Target, bacterial large ribosomal subunit protein uL18: MAFNKNLRRSRIKRSVRKKISGTDARPRLSVFKSNTGIYAQLIDDLKGHTLAQASSKELGNKANINVSTSKEVGKKLAERAVAGGLTEVVFDRNGYLYHGNVKALAEGAREGGLKF

Starting binder, a nanobody: EVQLVESGGGLVQPGGSLTLSCAASGFTFSDYTMAWYRQAPGKKRELVAGITSSGITNYMDSVKGRFTISRDNAKNSVYLQMNSLRAEDTAVYYCAARRYSNLNRQYWGQGTLVTVSS

Here is the predicted structure of the unmutated complex.
Amino acid sequence: MAFNKNLRRSRIKRSVRKKISGTDARPRLSVFKSNTGIYAQLIDDLKGHTLAQASSKELGNKANINVSTSKEVGKKLAERAVAGGLTEVVFDRNGYLYHGNVKALAEGAREGGLKF
Amino acid sequence: EVQLVESGGGLVQPGGSLTLSCAASGFTFSDYTMAWYRQAPGKKRELVAGITSSGITNYMDSVKGRFTISRDNAKNSVYLQMNSLRAEDTAVYYCAARRYSNLNRQYWGQGTLVTVSS
């Protein structure tokens, strides 16, 4: 006899977070925001290297963090990447929503020649 | 001491060809990405072509199909084959090197002049 009124398998969905991984051919463009700056890095996760970086700090001491400065950060990073022979990247919004300054940074990177 | 020495520039007619060379010393060549830039009078220096340490290439749109970048790690050299040259290709061409693990810093050569005269 196998009646079991309370057997319900709760569906445990474990969302395996898809890891974004950067390589020599398609490095990872990672975005980070703080209260005082917006930052972008190109990362080769296989070799453990940060290949390039750019930040709002480069735009001047205490530069405002807004859409315009975020776009320039993305553009500067892209220019460095393209100069190093890298045009394809994997964009990592690092858990931020894709709008505002993060979106502006991504648009600047595309204007600077990156594809993603 | 890092040195990049360009050669191969000169005067050429439209439609002609030139090969630029850049000899590198003072660093482990295979650790560096290499690039060619150019600067025409009154214009900003612009990236023409790049090649990574692993041989991945990229080109500006206006030179695709006409220019070929290559490298020879045994000779510590990078080359730019320029075909179907046009007047707008007239510029000083610069070799540049960036370490793969630090693309923010670059080294420059002294430049070689390419003149395409109609």

The target site comprises a strand (Thr50 to Gln53), a helix ending in Ala83 and Gly84, and loop residues including Asp24, Gly85 and Leu86. The nanobody engages it mainly through CDR3, its third binding loop. Numbering is sequential along each chain and follows no antibody scheme. All structures and outcomes here are computed predictions, unconfirmed by experiment.

## Variant 1

Problem: Binder Asn58 grazes target Val82 and Gly85, while Asn104 in CDR3 hydrogen-bonds to the target's Gln53 backbone and rests against Gln53 and Arg80. What follows from mutating asparagine 58 to glycine and asparagine 104 to glutamine?

Solution: The variant is a far poorer predicted binder than the start and has no reliable placement. Added flexibility at 58 or a longer amide at 104 could be responsible.

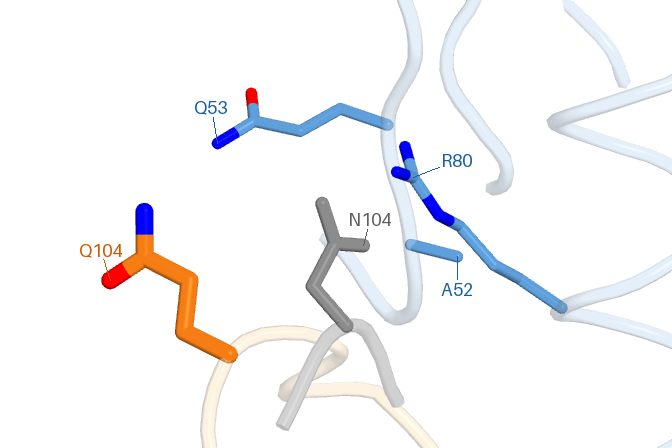
Asparagine 104 to glutamine, overlaid on the earlier pose, with the old side chain gray, the new orange, and target Ala52, Gln53 and Arg80 blue. Throughout, dashed lines are the polar contacts of just the one model drawn; only those that persist from model to model count as bonds in the text.

## Variant 2

Problem: Binder Leu103 pairs backbone to backbone with target Leu51 and nestles against Leu51, Ala52 and Gly84. How does leucine 103 to arginine fare?

Solution: It is computed to be strongly unfavorable, and the binding geometry becomes uncertain. A long, charged side chain probably suits this largely nonpolar patch badly.

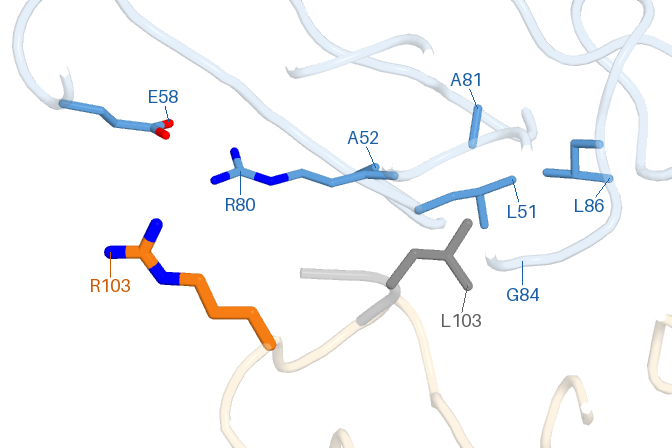
Leucine 103 to arginine, overlaid on the earlier pose near target Leu51, Ala52 and Gly84.

## Variant 3

Problem: Binder Arg98 leans on target Ala83, and binder Leu103 on target Leu51, Ala52 and Gly84. What do arginine 98 to phenylalanine and leucine 103 to tyrosine do together?

Solution: They are predicted to diminish binding greatly. No dependable complex emerges. The rings may be too bulky, although neither mutation can be blamed individually.

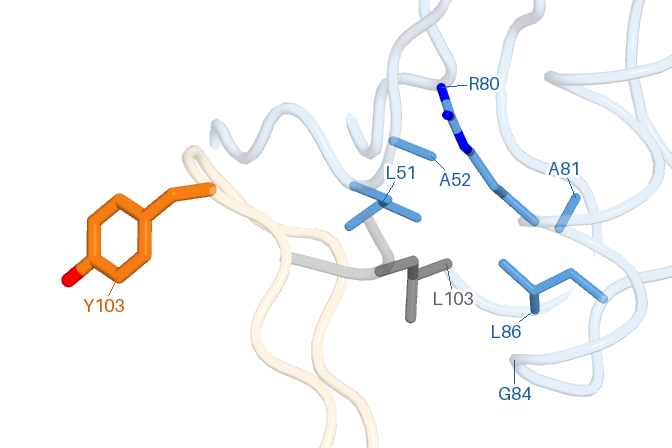
Leucine 103 to tyrosine, overlaid on the earlier pose near target Leu51, Ala52 and Arg80.

## Variant 4

Problem: Binder Arg98 touches target Ala83 near the helix end. What is the effect of arginine 98 to isoleucine?

Solution: The variant is inferior by the score. Isoleucine seems a reasonable partner for alanine, but without a trustworthy pose, contacts cannot explain the decline.

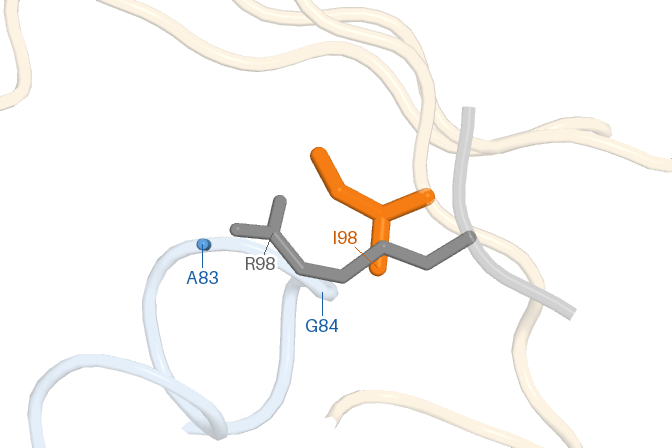
Arginine 98 to isoleucine, with target Ala83 and Gly84.

## Variant 5

Problem: Binder Leu103 and Asn104 hydrogen-bond to the target backbone at Leu51 and Gln53, respectively. How do leucine 103 to asparagine and asparagine 104 to histidine perform?

Solution: A much poorer predicted binder results, with no settled orientation. Lost nonpolar packing at 103, altered hydrogen-bond geometry at 104, or both may loosen the hold on the strand.

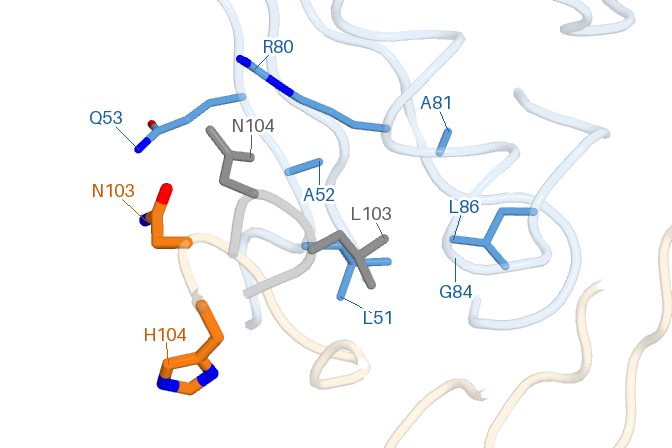
Leucine 103 to asparagine and asparagine 104 to histidine, overlaid on the earlier pose near target Leu51, Gln53 and Arg80.

## Variant 6

Problem: Binder Thr52, in CDR2, lies against target Gly85. What happens with threonine 52 to serine?

Solution: Predicted binding is essentially unchanged, so the starting design remains the current lead. Serine still meets target Gly85, suggesting that threonine's methyl group adds little in this setting.

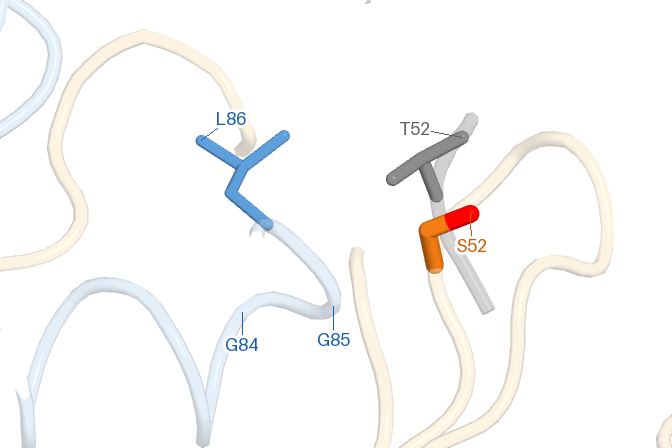
Threonine 52 to serine, with target Gly84, Gly85 and Leu86.

## Variant 7

Problem: Binder Arg98 contacts target Ala83, while binder Tyr100 lies against target Asp24 and Leu51 and hydrogen-bonds to Asp44. What comes of arginine 98 to isoleucine with tyrosine 100 to arginine?

Solution: The pair is predicted to boost binding greatly, and this variant becomes the current lead. Binder Arg100 forms a salt bridge with target Asp24, hydrogen-bonds to its backbone, and packs against it and Leu86. Binder Ile98 covers target Ala83 and Gly84.

Elsewhere, binder Thr33 gains a hydrogen bond to the target's Gly84 backbone, and binder Leu103 reaches target Ala81. Binder Leu47, Thr52 and Ser101 lose their packing against target Ala83, Gly85 and His49, respectively. Since Ile98 alone is computed to be unfavorable, the gain probably comes from pairing Arg100 with the acidic loop residue, though the two mutations may cooperate.

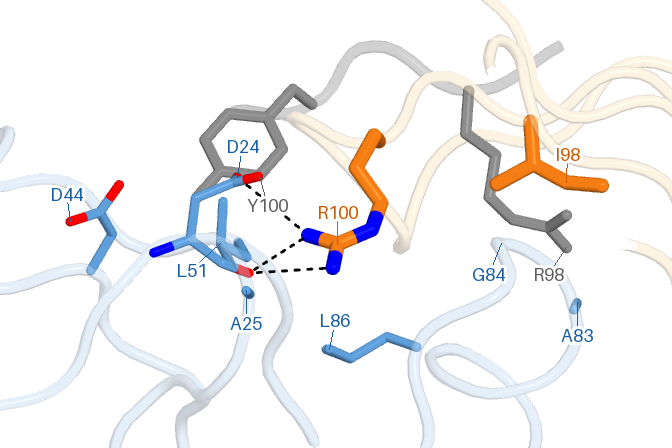
Tyrosine 100 to arginine and arginine 98 to isoleucine, with target Asp24, Asp44, Ala83, Gly84 and Leu86.

## Variant 8

Problem: Binder Thr33, in CDR1, hydrogen-bonds to the target backbone at Gly84, as binder Asn104 does at Gln53. How does the current lead respond to threonine 33 to asparagine and asparagine 104 to tyrosine?

Solution: The combination is computed to be highly unfavorable and cannot be placed with confidence. Both side chains grow, so either might crowd the target backbone.

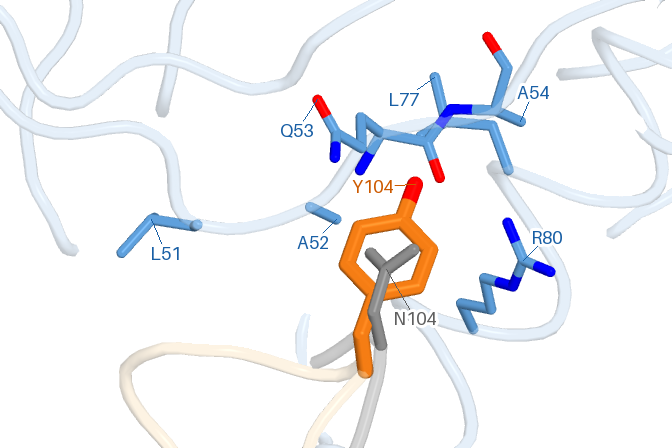
Asparagine 104 to tyrosine, overlaid on the earlier pose near target Gln53, Leu77 and Arg80.

## Variant 9

Problem: Binder Arg100 pairs with target Asp24, while binder Ser101 only brushes target His49, Thr50 and Leu51. What results from arginine 100 to asparagine and serine 101 to glutamine?

Solution: By the score, this variant is far inferior, and its contacts are uncertain. Neutral asparagine cannot keep the salt bridge, a plausible cause, although the glutamine may also contribute.

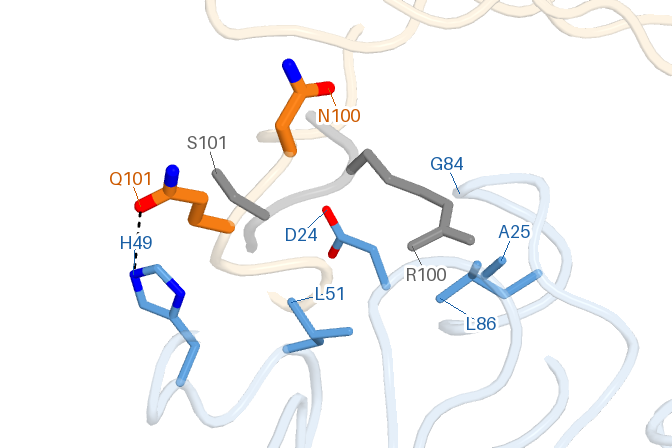
Arginine 100 to asparagine and serine 101 to glutamine, with target Asp24, His49 and Leu51.

## Variant 10

Problem: In the current lead, binder Thr52 only skims target Gly85. What does threonine 52 to serine do here?

Solution: It is predicted to diminish binding. Serine keeps no consistent target contact, whereas in the starting design it still reaches Gly85. The rearranged interface may leave the smaller side chain just out of range.

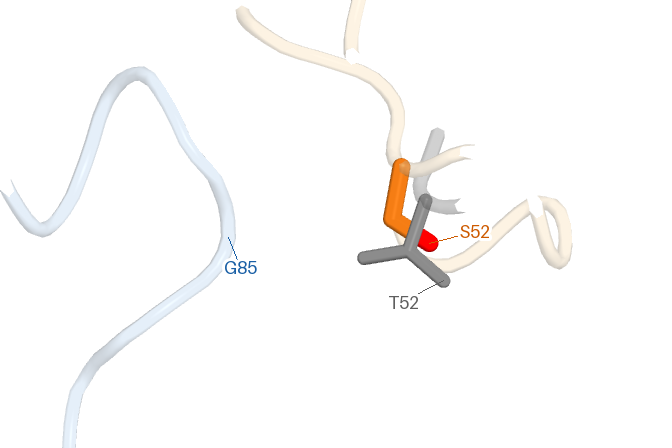
Threonine 52 to serine, with target Gly85.

## Variant 11

Problem: Binder Arg100 engages both the side chain and backbone of target Asp24 and rests on Leu86. How does arginine 100 to lysine compare?

Solution: Lysine gives a far poorer predicted binder. It merely grazes target Leu51, the Asp24 interactions disappear, and binder Leu103 loses its packing on target Gly84. Positive charge alone appears insufficient: arginine's reach and its several hydrogen-bond donors probably let it hold carboxylate and backbone at once.

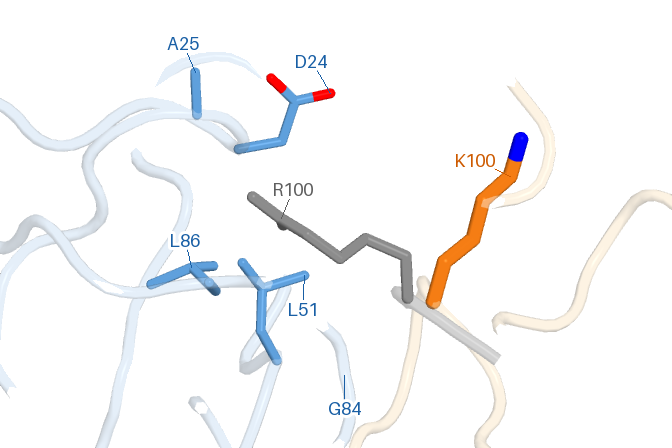
Arginine 100 to lysine, with target Asp24, Leu51 and Leu86.

## Variant 12

Problem: Binder Asn104 bonds to the target's Gln53 backbone and sits against Gln53 and Arg80. What does asparagine 104 to glutamine do by itself?

Solution: The mutation is computed to be strongly unfavorable. Glutamine makes the same contacts, so these do not explain the result. Its extra methylene may make the hydrogen bond more costly to form.

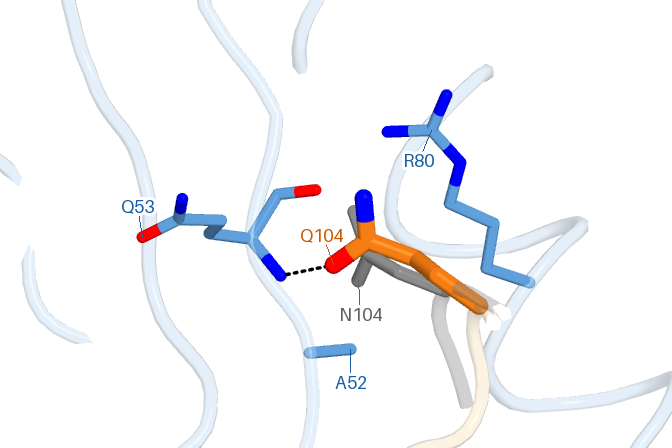
Asparagine 104 to glutamine, with target Ala52, Gln53 and Arg80.

## Variant 13

Problem: Binder Thr33 touches and hydrogen-bonds to target Gly84, and binder Asn102 lightly meets target Leu51. What about threonine 33 to isoleucine with asparagine 102 to serine?

Solution: Together they are predicted to diminish binding sharply, leaving no credible pose. Isoleucine may be too large beside the helix end, or serine may reshape CDR3.

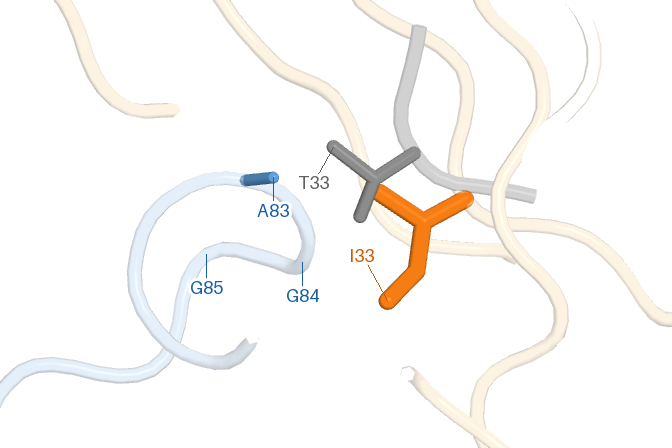
Threonine 33 to isoleucine, with target Ala83, Gly84 and Gly85.

## Variant 14

Problem: Binder Ser101 makes only glancing contact with target His49, Thr50 and Leu51. How does serine 101 to asparagine fare?

Solution: It is inferior to the current lead by the score. Asparagine does pack against target His49, so the contacts offer no clear reason. An added contact need not improve the whole interface.

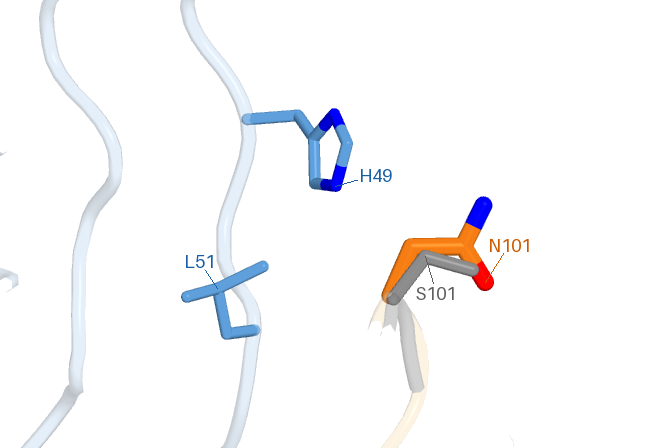
Serine 101 to asparagine, with target His49 and Leu51.

## Variant 15

Problem: Binder Gln106, late in CDR3, scarcely reaches target Arg80 and Ala83. What follows from glutamine 106 to proline?

Solution: This is computed to be favorable, and Pro106 joins the current lead. Proline has no persistent target contact, but binder Leu47 regains target Ala83, while binder Leu103 loses its packing on target Gly84. The benefit is probably indirect, perhaps because proline restricts the loop to a suitable shape.

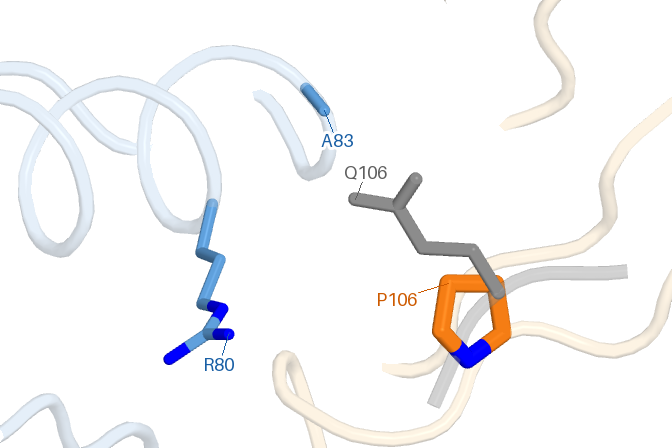
Glutamine 106 to proline, with target Arg80 and Ala83.

## Variant 16

Problem: With Pro106 in place, binder Thr52 still just brushes target Gly85. What is the effect of threonine 52 to serine in this background?

Solution: The variant is a much poorer predicted binder. Serine has no stable target contact, but so small a loss hardly explains so large a decline. The methyl group's value seems to depend on the rest of the binder.

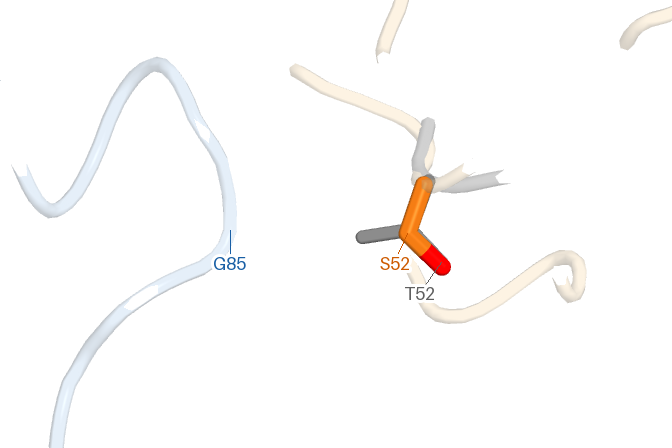
Threonine 52 to serine, beside target Gly85.

## Variant 17

Problem: Binder Thr33 lies against target Gly84 and hydrogen-bonds to its backbone. What does threonine 33 to serine do?

Solution: It is predicted to boost binding and is carried into the current lead. Serine keeps the packing but loses the hydrogen bond. Meanwhile, binder Leu47 gains contact with target Glu79, and binder Asn58 meets target Val82 and hydrogen-bonds to its backbone. Removing a methyl group may let these neighboring surfaces settle closer to the helix.

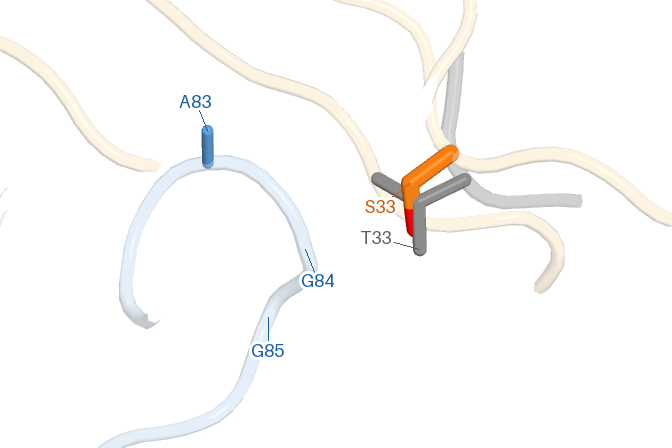
Threonine 33 to serine, with target Ala83, Gly84 and Gly85.

## What the predictions favor

Variant 17 is the best overall and a far better predicted binder than the start. It combines threonine 33 to serine, arginine 98 to isoleucine, tyrosine 100 to arginine and glutamine 106 to proline, and its interface is modelled with confidence.

Final sequence: EVQLVESGGGLVQPGGSLTLSCAASGFTFSDYSMAWYRQAPGKKRELVAGITSSGITNYMDSVKGRFTISRDNAKNSVYLQMNSLRAEDTAVYYCAAIRRSNLNRPYWGQGTLVTVSS

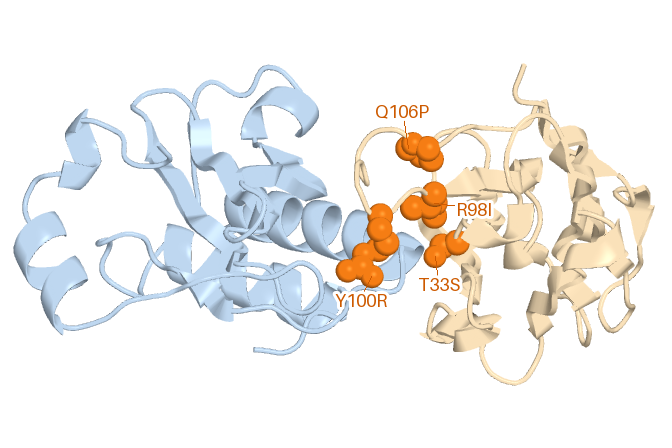
The whole final complex, with the target pale blue, the binder pale orange, and side chains that differ from the start as orange spheres.

The predictions favor a CDR3 that holds both the target's Asp24 loop and its strand. Binder position 100 calls for arginine, which engages the charge and backbone of target Asp24. Along the strand, the preference is for nonpolar leucine at binder 103, against target Leu51 and Ala52, and the short amide of asparagine at binder 104, bonded to the target's Gln53 backbone.

At the target's helix end, the favored binder places small Ser33 and nonpolar Ile98, the latter supported only alongside Arg100. Binder Leu47 and Asn58 add packing and hydrogen bonds along the helix, while Pro106 and Thr52 are preferred despite little direct contact.

The predictions argue against lysine at binder 100, asparagine at 101, arginine at 103, glutamine at 104 and serine at 52. Paired mutations also caution, less conclusively, against larger side chains at 33 and aromatic rings at 103 or 104. At this site, side-chain length and shape appear to matter as much as charge or polarity.